# Nanobody design against an archaeal S-adenosylmethionine decarboxylase proenzyme

The surface that this nanobody (VHH) covers is made of a helix, the loop and strand that follow it, and a neighbouring stretch from near the N-terminus. It belongs to the S-adenosylmethionine decarboxylase proenzyme of Candidatus Hadarchaeia. None of these binders has been made or assayed, so all structures and binding effects are predictions.

Target sequence: MFVMGIHVIAEFFGVEAGRISRVDTVQEILERVVLESGLHPVDSAFHQFEPHGVSGFFLLRESHLSVHTWPEHRYVALDIFSCGSEEPAFKALDLLIKGLQPKSVKKHVIWRGPLEKD

Starting binder: QVQLQESGGGLVQPGGSLRLSCAASGSTSSPTLMGWYRQPPGKQREWVATINVDLDPGYADSVKGRFAISRDNAKNTVYLQMNDLKPEDTAVYYCNAYYRGEESWGQGTQVTVSS

This is the structural model for those sequences.
């Protein structure tokens, strides 16, 4: 019947290791992304891997944003699920690109919801 | 939505050079990532080079040392200087940009390297 949300799945390659090694650095970037994209945080959780690497997650009114970093590969896997309009999800992706500064990006977009006839 | 217009393709002999340009229009600010992809005959599109908002470039291994990407912020234009061209560089070259979370593609420009 209609689209319930948009799921943006992205691979970031060539990200400087120092930018994605520690929770405090990654959390600061993601908090800014959520704030500036117009998404509304409900809760968050971040985990520090040793010797480096981060998994982070925001629960949003709009659904979620998550990242997983591999500094040793200069790589970030991330996804943004946003209900309603698509603009906040695309804005968040743009802000992640600005904050994490990948050399290249691979993006997949999935439209979610009961899209079939009623 | 950003509109991308490539130019500079053509026919060139092996060892020759070409410079591709891509002008971005329809945006109120600079795209956060701009770059070039290419589609060789009968193959899938592949990444060539990108340059981010801090003017930090990245290159595919196959072109590193031969190609140079640059960006003119005043003109919202990205360039690809292609030197020491080889037959395997023959492809349609596409400009790509990320602006406000949206990915945009140009129509493509043909580069043919033939002896």
């Amino acid at each position: 019947m209609f689209v319930m949300g948009i799921h943006v799945i992205a691979e970031f390659f060539g990200v400087e290791a120092g930018r994605i090694s520690r929770v405090d650095t990654v959390q600061e970037i993601l908090e800014r992304v959520v704030l500036e994209s117009g998404l509304h945080p409900v809760d968050s959780a971040f985990h520090q891997f040793e010797p480096h690497g981060v998994s982070g997650f925001f629960l949003l009114r709009e659904s979620h944003l998550s990242v997983h970093t591999w500094p040793e590969h200069r790589y970030v896997a991330l996804d943004i699920f946003s209900c309603g309009s698509e603009e906040p999800a695309f804005k968040a992706l743009d802000l992640l690109i600005k904050g994490l500064q990948p050399k290249s990006v691979k993006k997949h977009v999935i439209w979610r919801g009961p899209l079939e006839k009623d | 939505q950003v509109q991308l217009q490539e130019s500079g393709g053509g026919l060139v002999q092996p060892g020759g050079s070409l410079r591709l340009s891509c002008a971005a229009s329809g945006s109120t600010s600079s795209p956060t990532l701009m770059g070039w992809y290419r589609q060789p005959p009968g193959k899938q599109r592949e990444w060539v080079a990108t340059i981010n908002v801090d003017l930090d470039p990245g290159y595919a291994d196959s072109v590193k040392g031969r190609f140079a990407i640059s960006r003119d912020n005043a003109k919202n234009t990205v360039y690809l200087q292609m030197n020491d061209l080889k037959p395997e560089d023959t492809a349609v070259y596409y400009c790509n940009a990320y602006y406000r979370g949206e990915e945009s593609w140009g129509q493509g420009t043909q580069v043919t390297v033939s002896s």

Residues are numbered sequentially along each chain, not by an antibody scheme. Changes are always in the binder, and each variant is built on and compared with the template, the best design so far. The starting binder has no reliable predicted position on the target, so its contacts are unknown.

## P57K + R100T

P57 in CDR2 becomes lysine and R100 in CDR3 becomes threonine; neither has a known partner. The variant is predicted to lose affinity. Its placement is also uncertain, so no contact explains the cost of moving a positive charge between loops.

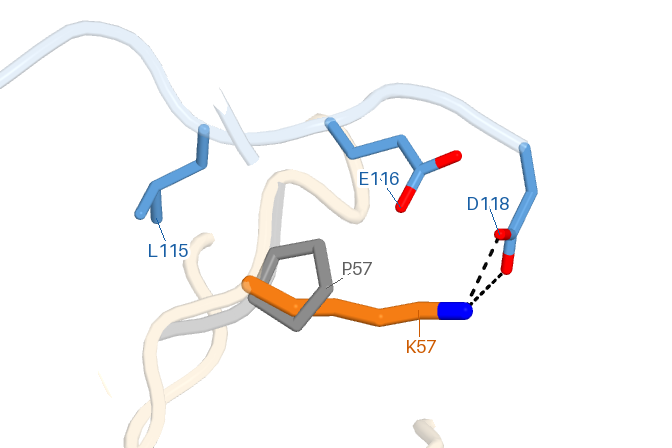
P57K near target L115, E116 and D118, with the designs superimposed, the old side chain gray, the new one orange and target residues blue. These views use one predicted model apiece and draw its polar contacts as dashes; only those that persist from model to model count as bonds in the text.

## T32N + D56E

T32 in CDR1 becomes an amide, and the acid at 56 in CDR2 grows by one carbon. The prediction flags this pair as probably looser than the template. No clear binding mode emerges to show why, and both changes are dropped.

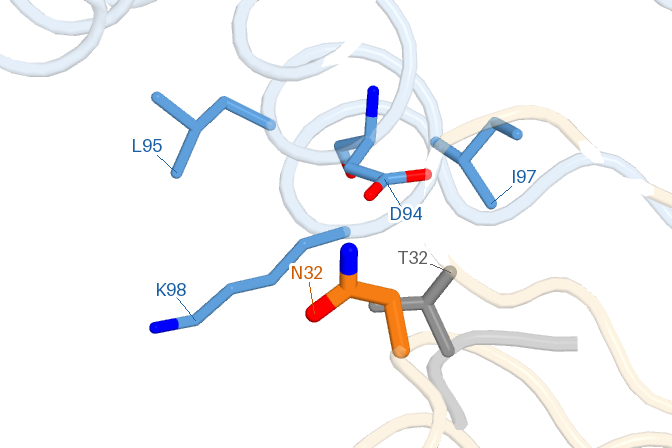
T32N with target D94, L95, I97 and K98.

## D56L + G101M

Hydrophobic side chains replace D56 in CDR2 and G101 in CDR3. Modelled binding is worse than that of the template. The binder still has no settled position, so neither change can be singled out.

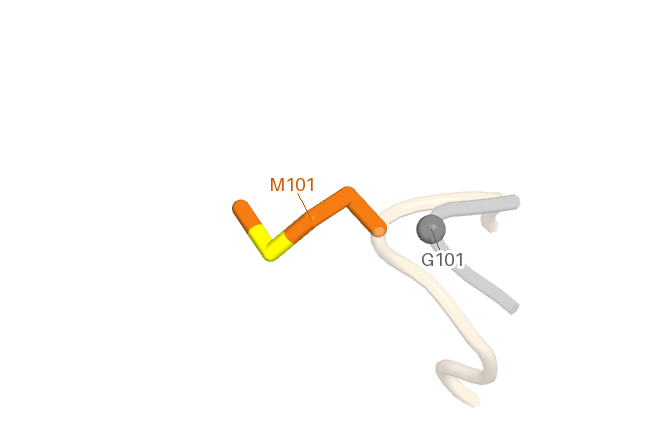
G101M in the superimposed designs, with no target residue close enough to draw.

## G58S + R100Y

G58 in CDR2 gains a small polar side chain, and R100 trades its charge for an aromatic ring. This variant is expected to lose affinity. It offers no trustworthy contacts from which to infer a cause.

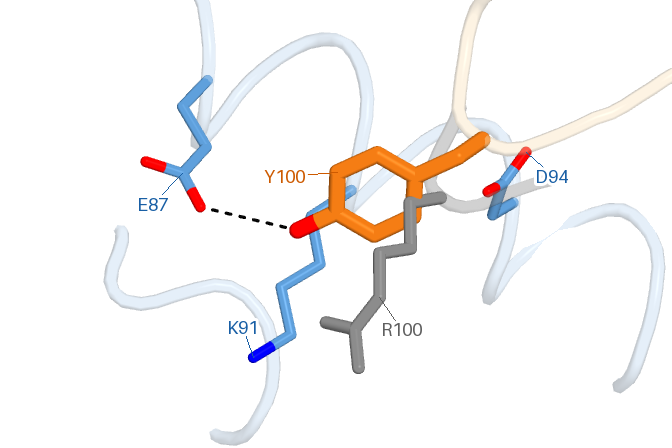
R100Y with target E87, K91 and D94.

## T32H + Y98L

T32 becomes a bulkier histidine, while Y98 in CDR3 becomes an aliphatic leucine. The pair is flagged as probably looser than the template in the prediction. The docking remains too uncertain to interpret.

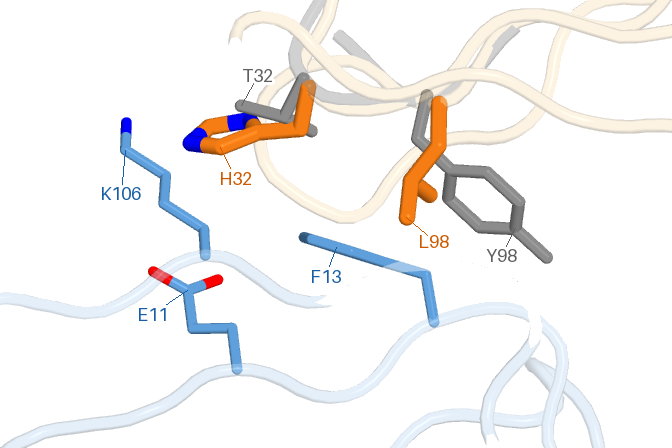
Y98L and T32H with target E11, F13 and K106, the designs superimposed.

## T32V + R100Y

Valine swaps the hydroxyl of T32 for a methyl group, alongside tyrosine at 100. Computed binding is worse than that of the template. Without a dependable complex, the loss cannot be assigned to either position.

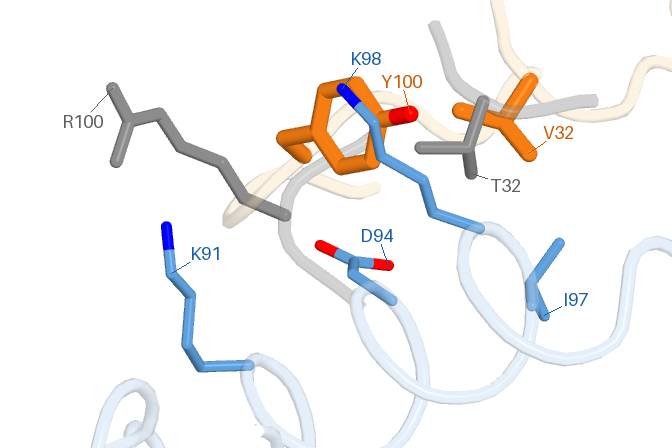
R100Y and T32V with target K91, D94, I97 and K98.

## T50V + V53I

Both changes make CDR2 more hydrophobic while keeping its side chains β-branched. The variant loses predicted affinity. Its position is unresolved and the cause unknown, and the starting binder remains the template.

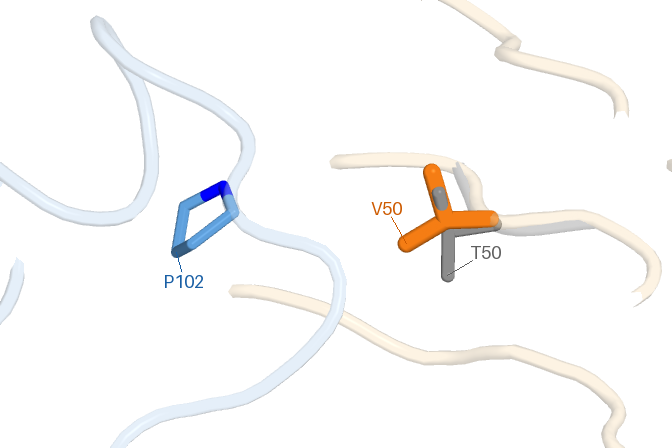
T50V with target P102, the designs superimposed.

## G58D + G101A

Glycines with no known partners give way to aspartate in CDR2 and alanine in CDR3. The prediction flags this pair as probably far tighter than the template, and both changes are carried forward.

The binder now takes a well-defined position. Its D58 forms salt bridges with target R19 and K103, despite the like charge of target E16 nearby. Its A101 rests against target L93 and D94, and hydrogen-bonds through its backbone to target D94 and K107. The acid plausibly anchors CDR2 at a basic patch, and replacing glycines may stiffen both loops, but the share of each change is unknown.

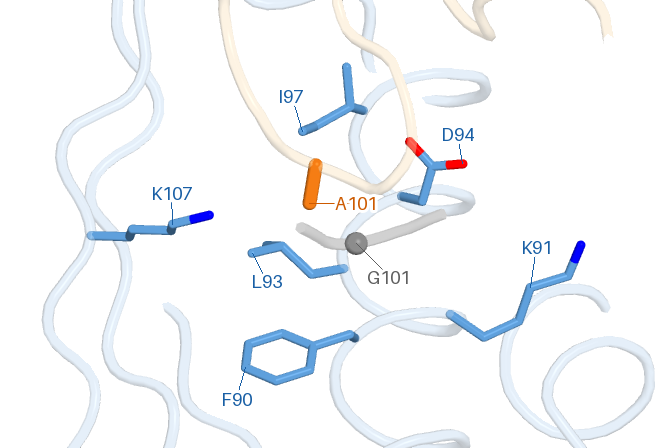
G101A with target F90, L93, D94 and K107.

## D54M + E102W

Binder D54 in CDR2 lies against target K98 and forms a salt bridge with it, while E102 in CDR3 pairs with target K107. With both made hydrophobic, predicted binding is far worse than that of the template. The defined binding mode disappears. Neither replacement can balance a lysine's charge, which suggests that at least one of these pairings matters.

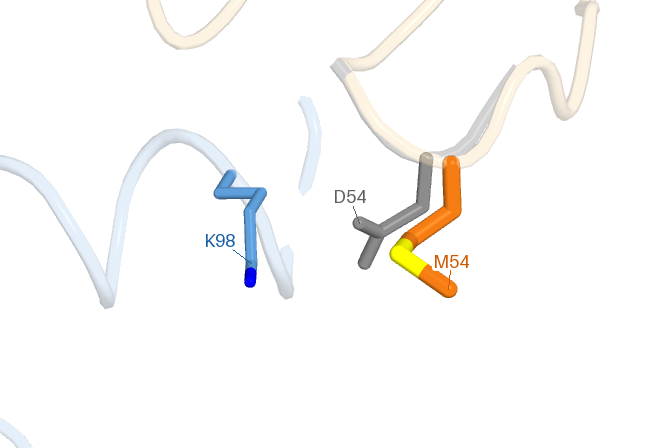
D54M with target K98, the designs superimposed.

## Y98R + R100Y

Binder Y98 covers target I97 and V105 and hydrogen-bonds to the V105 backbone; binder R100 bonds through its own backbone to target D94. The variant that swaps them is predicted to lose much of its affinity. It cannot be placed reliably. A charged arginine probably suits the hydrophobic patch poorly, though tyrosine at 100 may contribute.

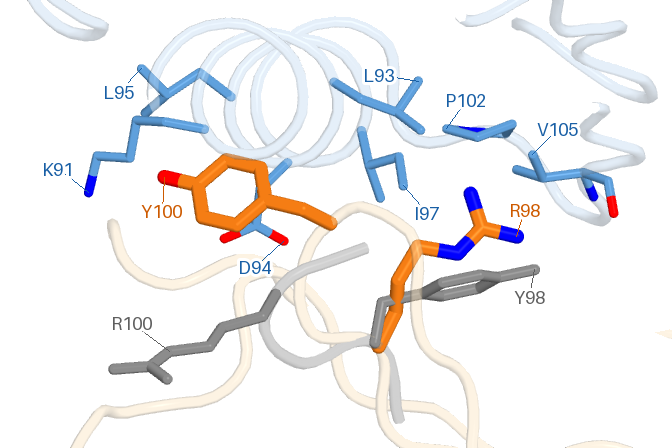
Y98R and R100Y with target D94, I97, P102 and V105, the designs superimposed.

## I51L + Y98F

I51 in CDR2, which only grazes target Q101, becomes leucine, and Y98 loses its hydroxyl over target I97 and V105. The pair is flagged as probably far looser than the template in the model. No dependable complex remains. The hydrogen bond from Y98 may be lost, or leucine may shift CDR2, but the contacts do not readily explain so large a drop from such conservative changes.

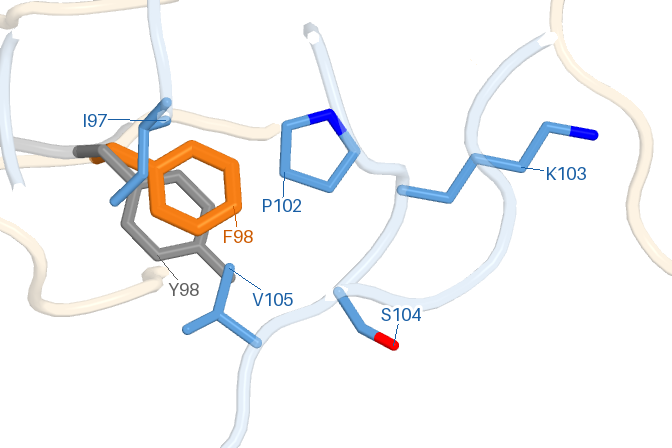
Y98F with target I97, P102, K103 and V105.

## T50V + D56N

In CDR2, T50 makes only glancing contact with target Q101 and K103, and the backbone of D56 hydrogen-bonds to target Q101. After the changes to valine and asparagine, computed binding is better than that of the template, and this variant takes its place.

V50 now packs against target K103, and N56 keeps the backbone bond. Binder N52 and D58 also gain hydrogen bonds to target Q101. Valine probably suits the lysine's hydrocarbon stem better than threonine does, although removing the charge at 56 may also help the loop settle.

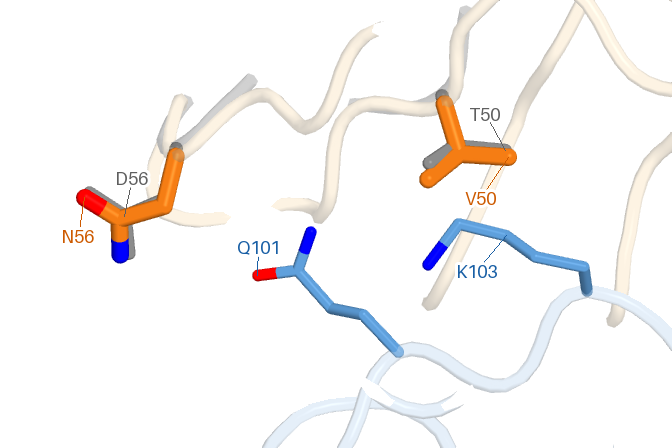
T50V and D56N with target Q101 and K103.

## T32V + Y98W

Binder T32 touches and hydrogen-bonds to target D94. Binder Y98 lies on target I97 and V105, without its earlier hydrogen bond in this template. The variant with valine and tryptophan is predicted to gain affinity and becomes the template.

V32 gives up the hydrogen bond but contacts both D94 and I97 of the target, while W98 stays on I97 and V105. Binder A101 shifts its packing from target L93 and D94 to F90. Fuller hydrophobic cover around target I97 is a likely reason, with neither change isolated. The earlier loss with T32V came with a different partner change and an unsettled binder.

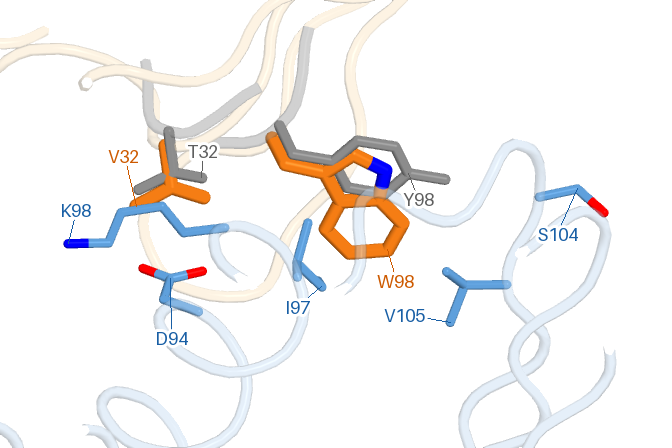
T32V and Y98W with target D94, I97, K98 and V105.

## L33T + D54V

L33 in CDR1 sits against target I97 and Q101, and binder D54 pairs with target K98. The prediction flags threonine and valine here as probably far looser than the template. The binder's position becomes uncertain. Threonine offers less hydrophobic reach than leucine, and valine, like methionine before it, cannot form the salt bridge; either could be responsible.

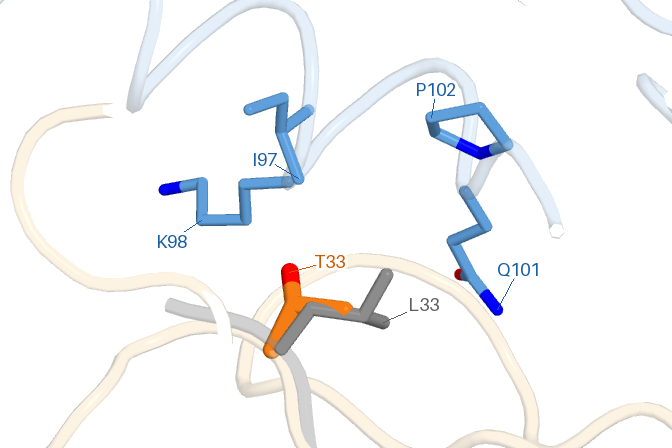
L33T with target I97, K98, Q101 and P102, the designs superimposed.

## V50T + A101P

Binder V50, on target K103, reverts to threonine. Proline replaces A101, which touches target F90 and bonds through its backbone to target D94 and K107. Modelled binding is far worse than that of the template, and no clear docking survives. Proline is the likelier cause, since it lacks a backbone NH and restricts loop shape, whereas T50 is compatible with a defined complex in an earlier template.

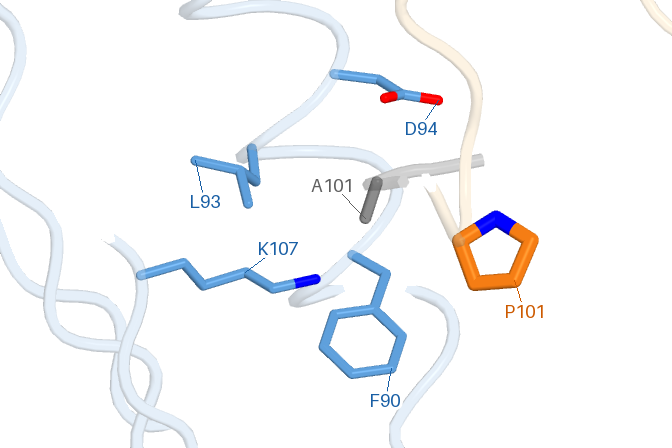
A101P with target F90, L93, D94 and K107, the designs superimposed.

## V32R + V50W

Binder V32 contacts target D94 and I97, and V50 contacts target K103. The variant with arginine and tryptophan is expected to lose affinity heavily. Its contacts cannot be established. One or both sites probably lack room for a large side chain, even though target D94 offers arginine an opposite charge.

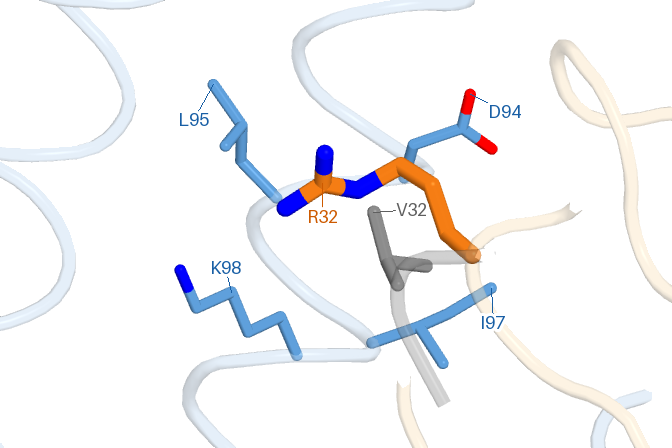
V32R with target D94, L95, I97 and K98.

## D58V + Y99R

Binder D58 forms salt bridges with target R19 and K103 and a hydrogen bond with Q101, whereas Y99 in CDR3 only brushes target D94. Their replacement is flagged as probably far looser than the template in the prediction. The binder no longer docks in a clear way. Loss of the acid's polar network is the more plausible cause, although R99 is not tested alone.

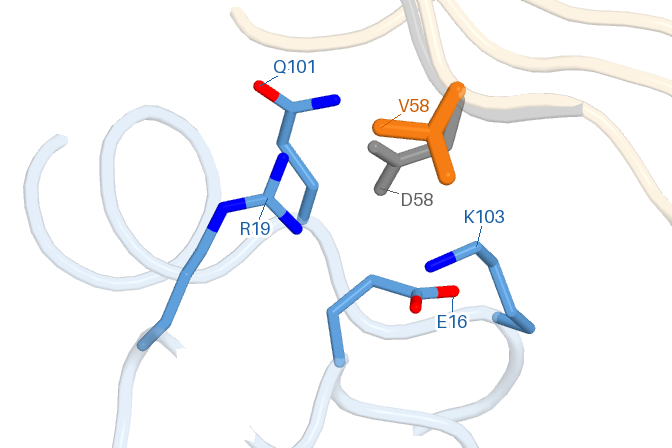
D58V with target E16, R19, Q101 and K103, the designs superimposed.

## N56D + D58S

These changes move the acid from binder position 58, where it pairs with target R19 and K103, to position 56, whose backbone bonds to target Q101. Predicted binding is far worse than that of the template.

Here the complex stays defined. D56 keeps the backbone bond and forms a salt bridge with target R19, and S58 still hydrogen-bonds to Q101. However, target K103 loses its salt bridge and its packing with binder positions 50 and 58, and binder N52 loses its hold on target Q101. Pairing with R19 alone apparently cannot replace the network around D58.

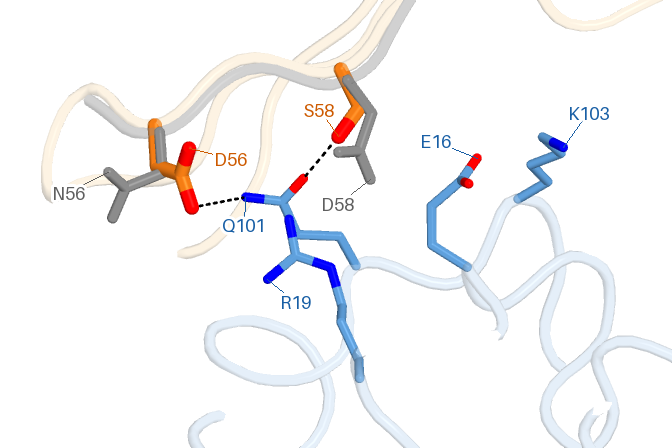
D58S and N56D with target E16, R19, Q101 and K103.

## T32V + T50V + D56N + G58D + Y98W + G101A

The best design overall combines G58D + G101A, T50V + D56N and T32V + Y98W. It is predicted to bind far better than the starting binder, through a confidently modelled interface.

Final binder: QVQLQESGGGLVQPGGSLRLSCAASGSTSSPVLMGWYRQPPGKQREWVAVINVDLNPDYADSVKGRFAISRDNAKNTVYLQMNDLKPEDTAVYYCNAWYRAEESWGQGTQVTVSS

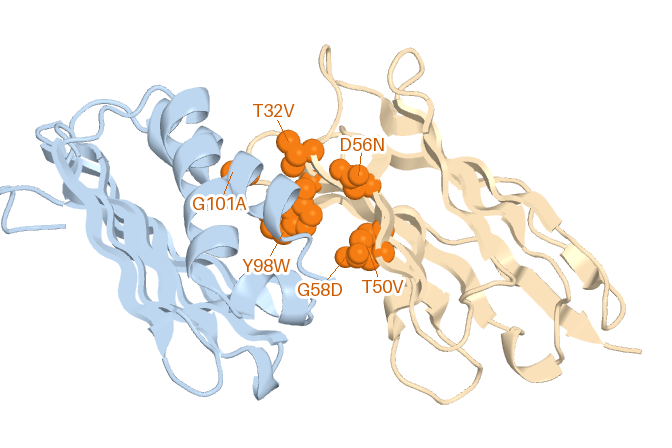
The whole final complex, with the target pale blue, the binder pale orange and side chains that differ from the start as orange spheres.

## What this target wants from a binder

The predictions favor a hydrophobic centre flanked by acids that meet the target's basic residues. Binder D58 pairs with target R19 and K103, D54 with target K98, and E102 with target K107. At the centre, a compact V32, an aliphatic L33 and a large aromatic W98 cover target I97, with W98 also reaching V105.

A small nonpolar side chain is favored at binder position 50, where valine joins framework Y37 and W47 around target K103. Neutral amides suit binder positions 52 and 56 beside target Q101. At binder position 101, alanine provides modest packing and leaves the backbone free to bond with target D94 and K107.

The predictions disfavor variants that remove or relocate these acids, put bulky residues at 32 and 50, shorten L33, or introduce arginine at 98 or proline at 101. Even the conservative I51L + Y98F is costly. Because every change is tried in a pair, these preferences at single positions remain inferences.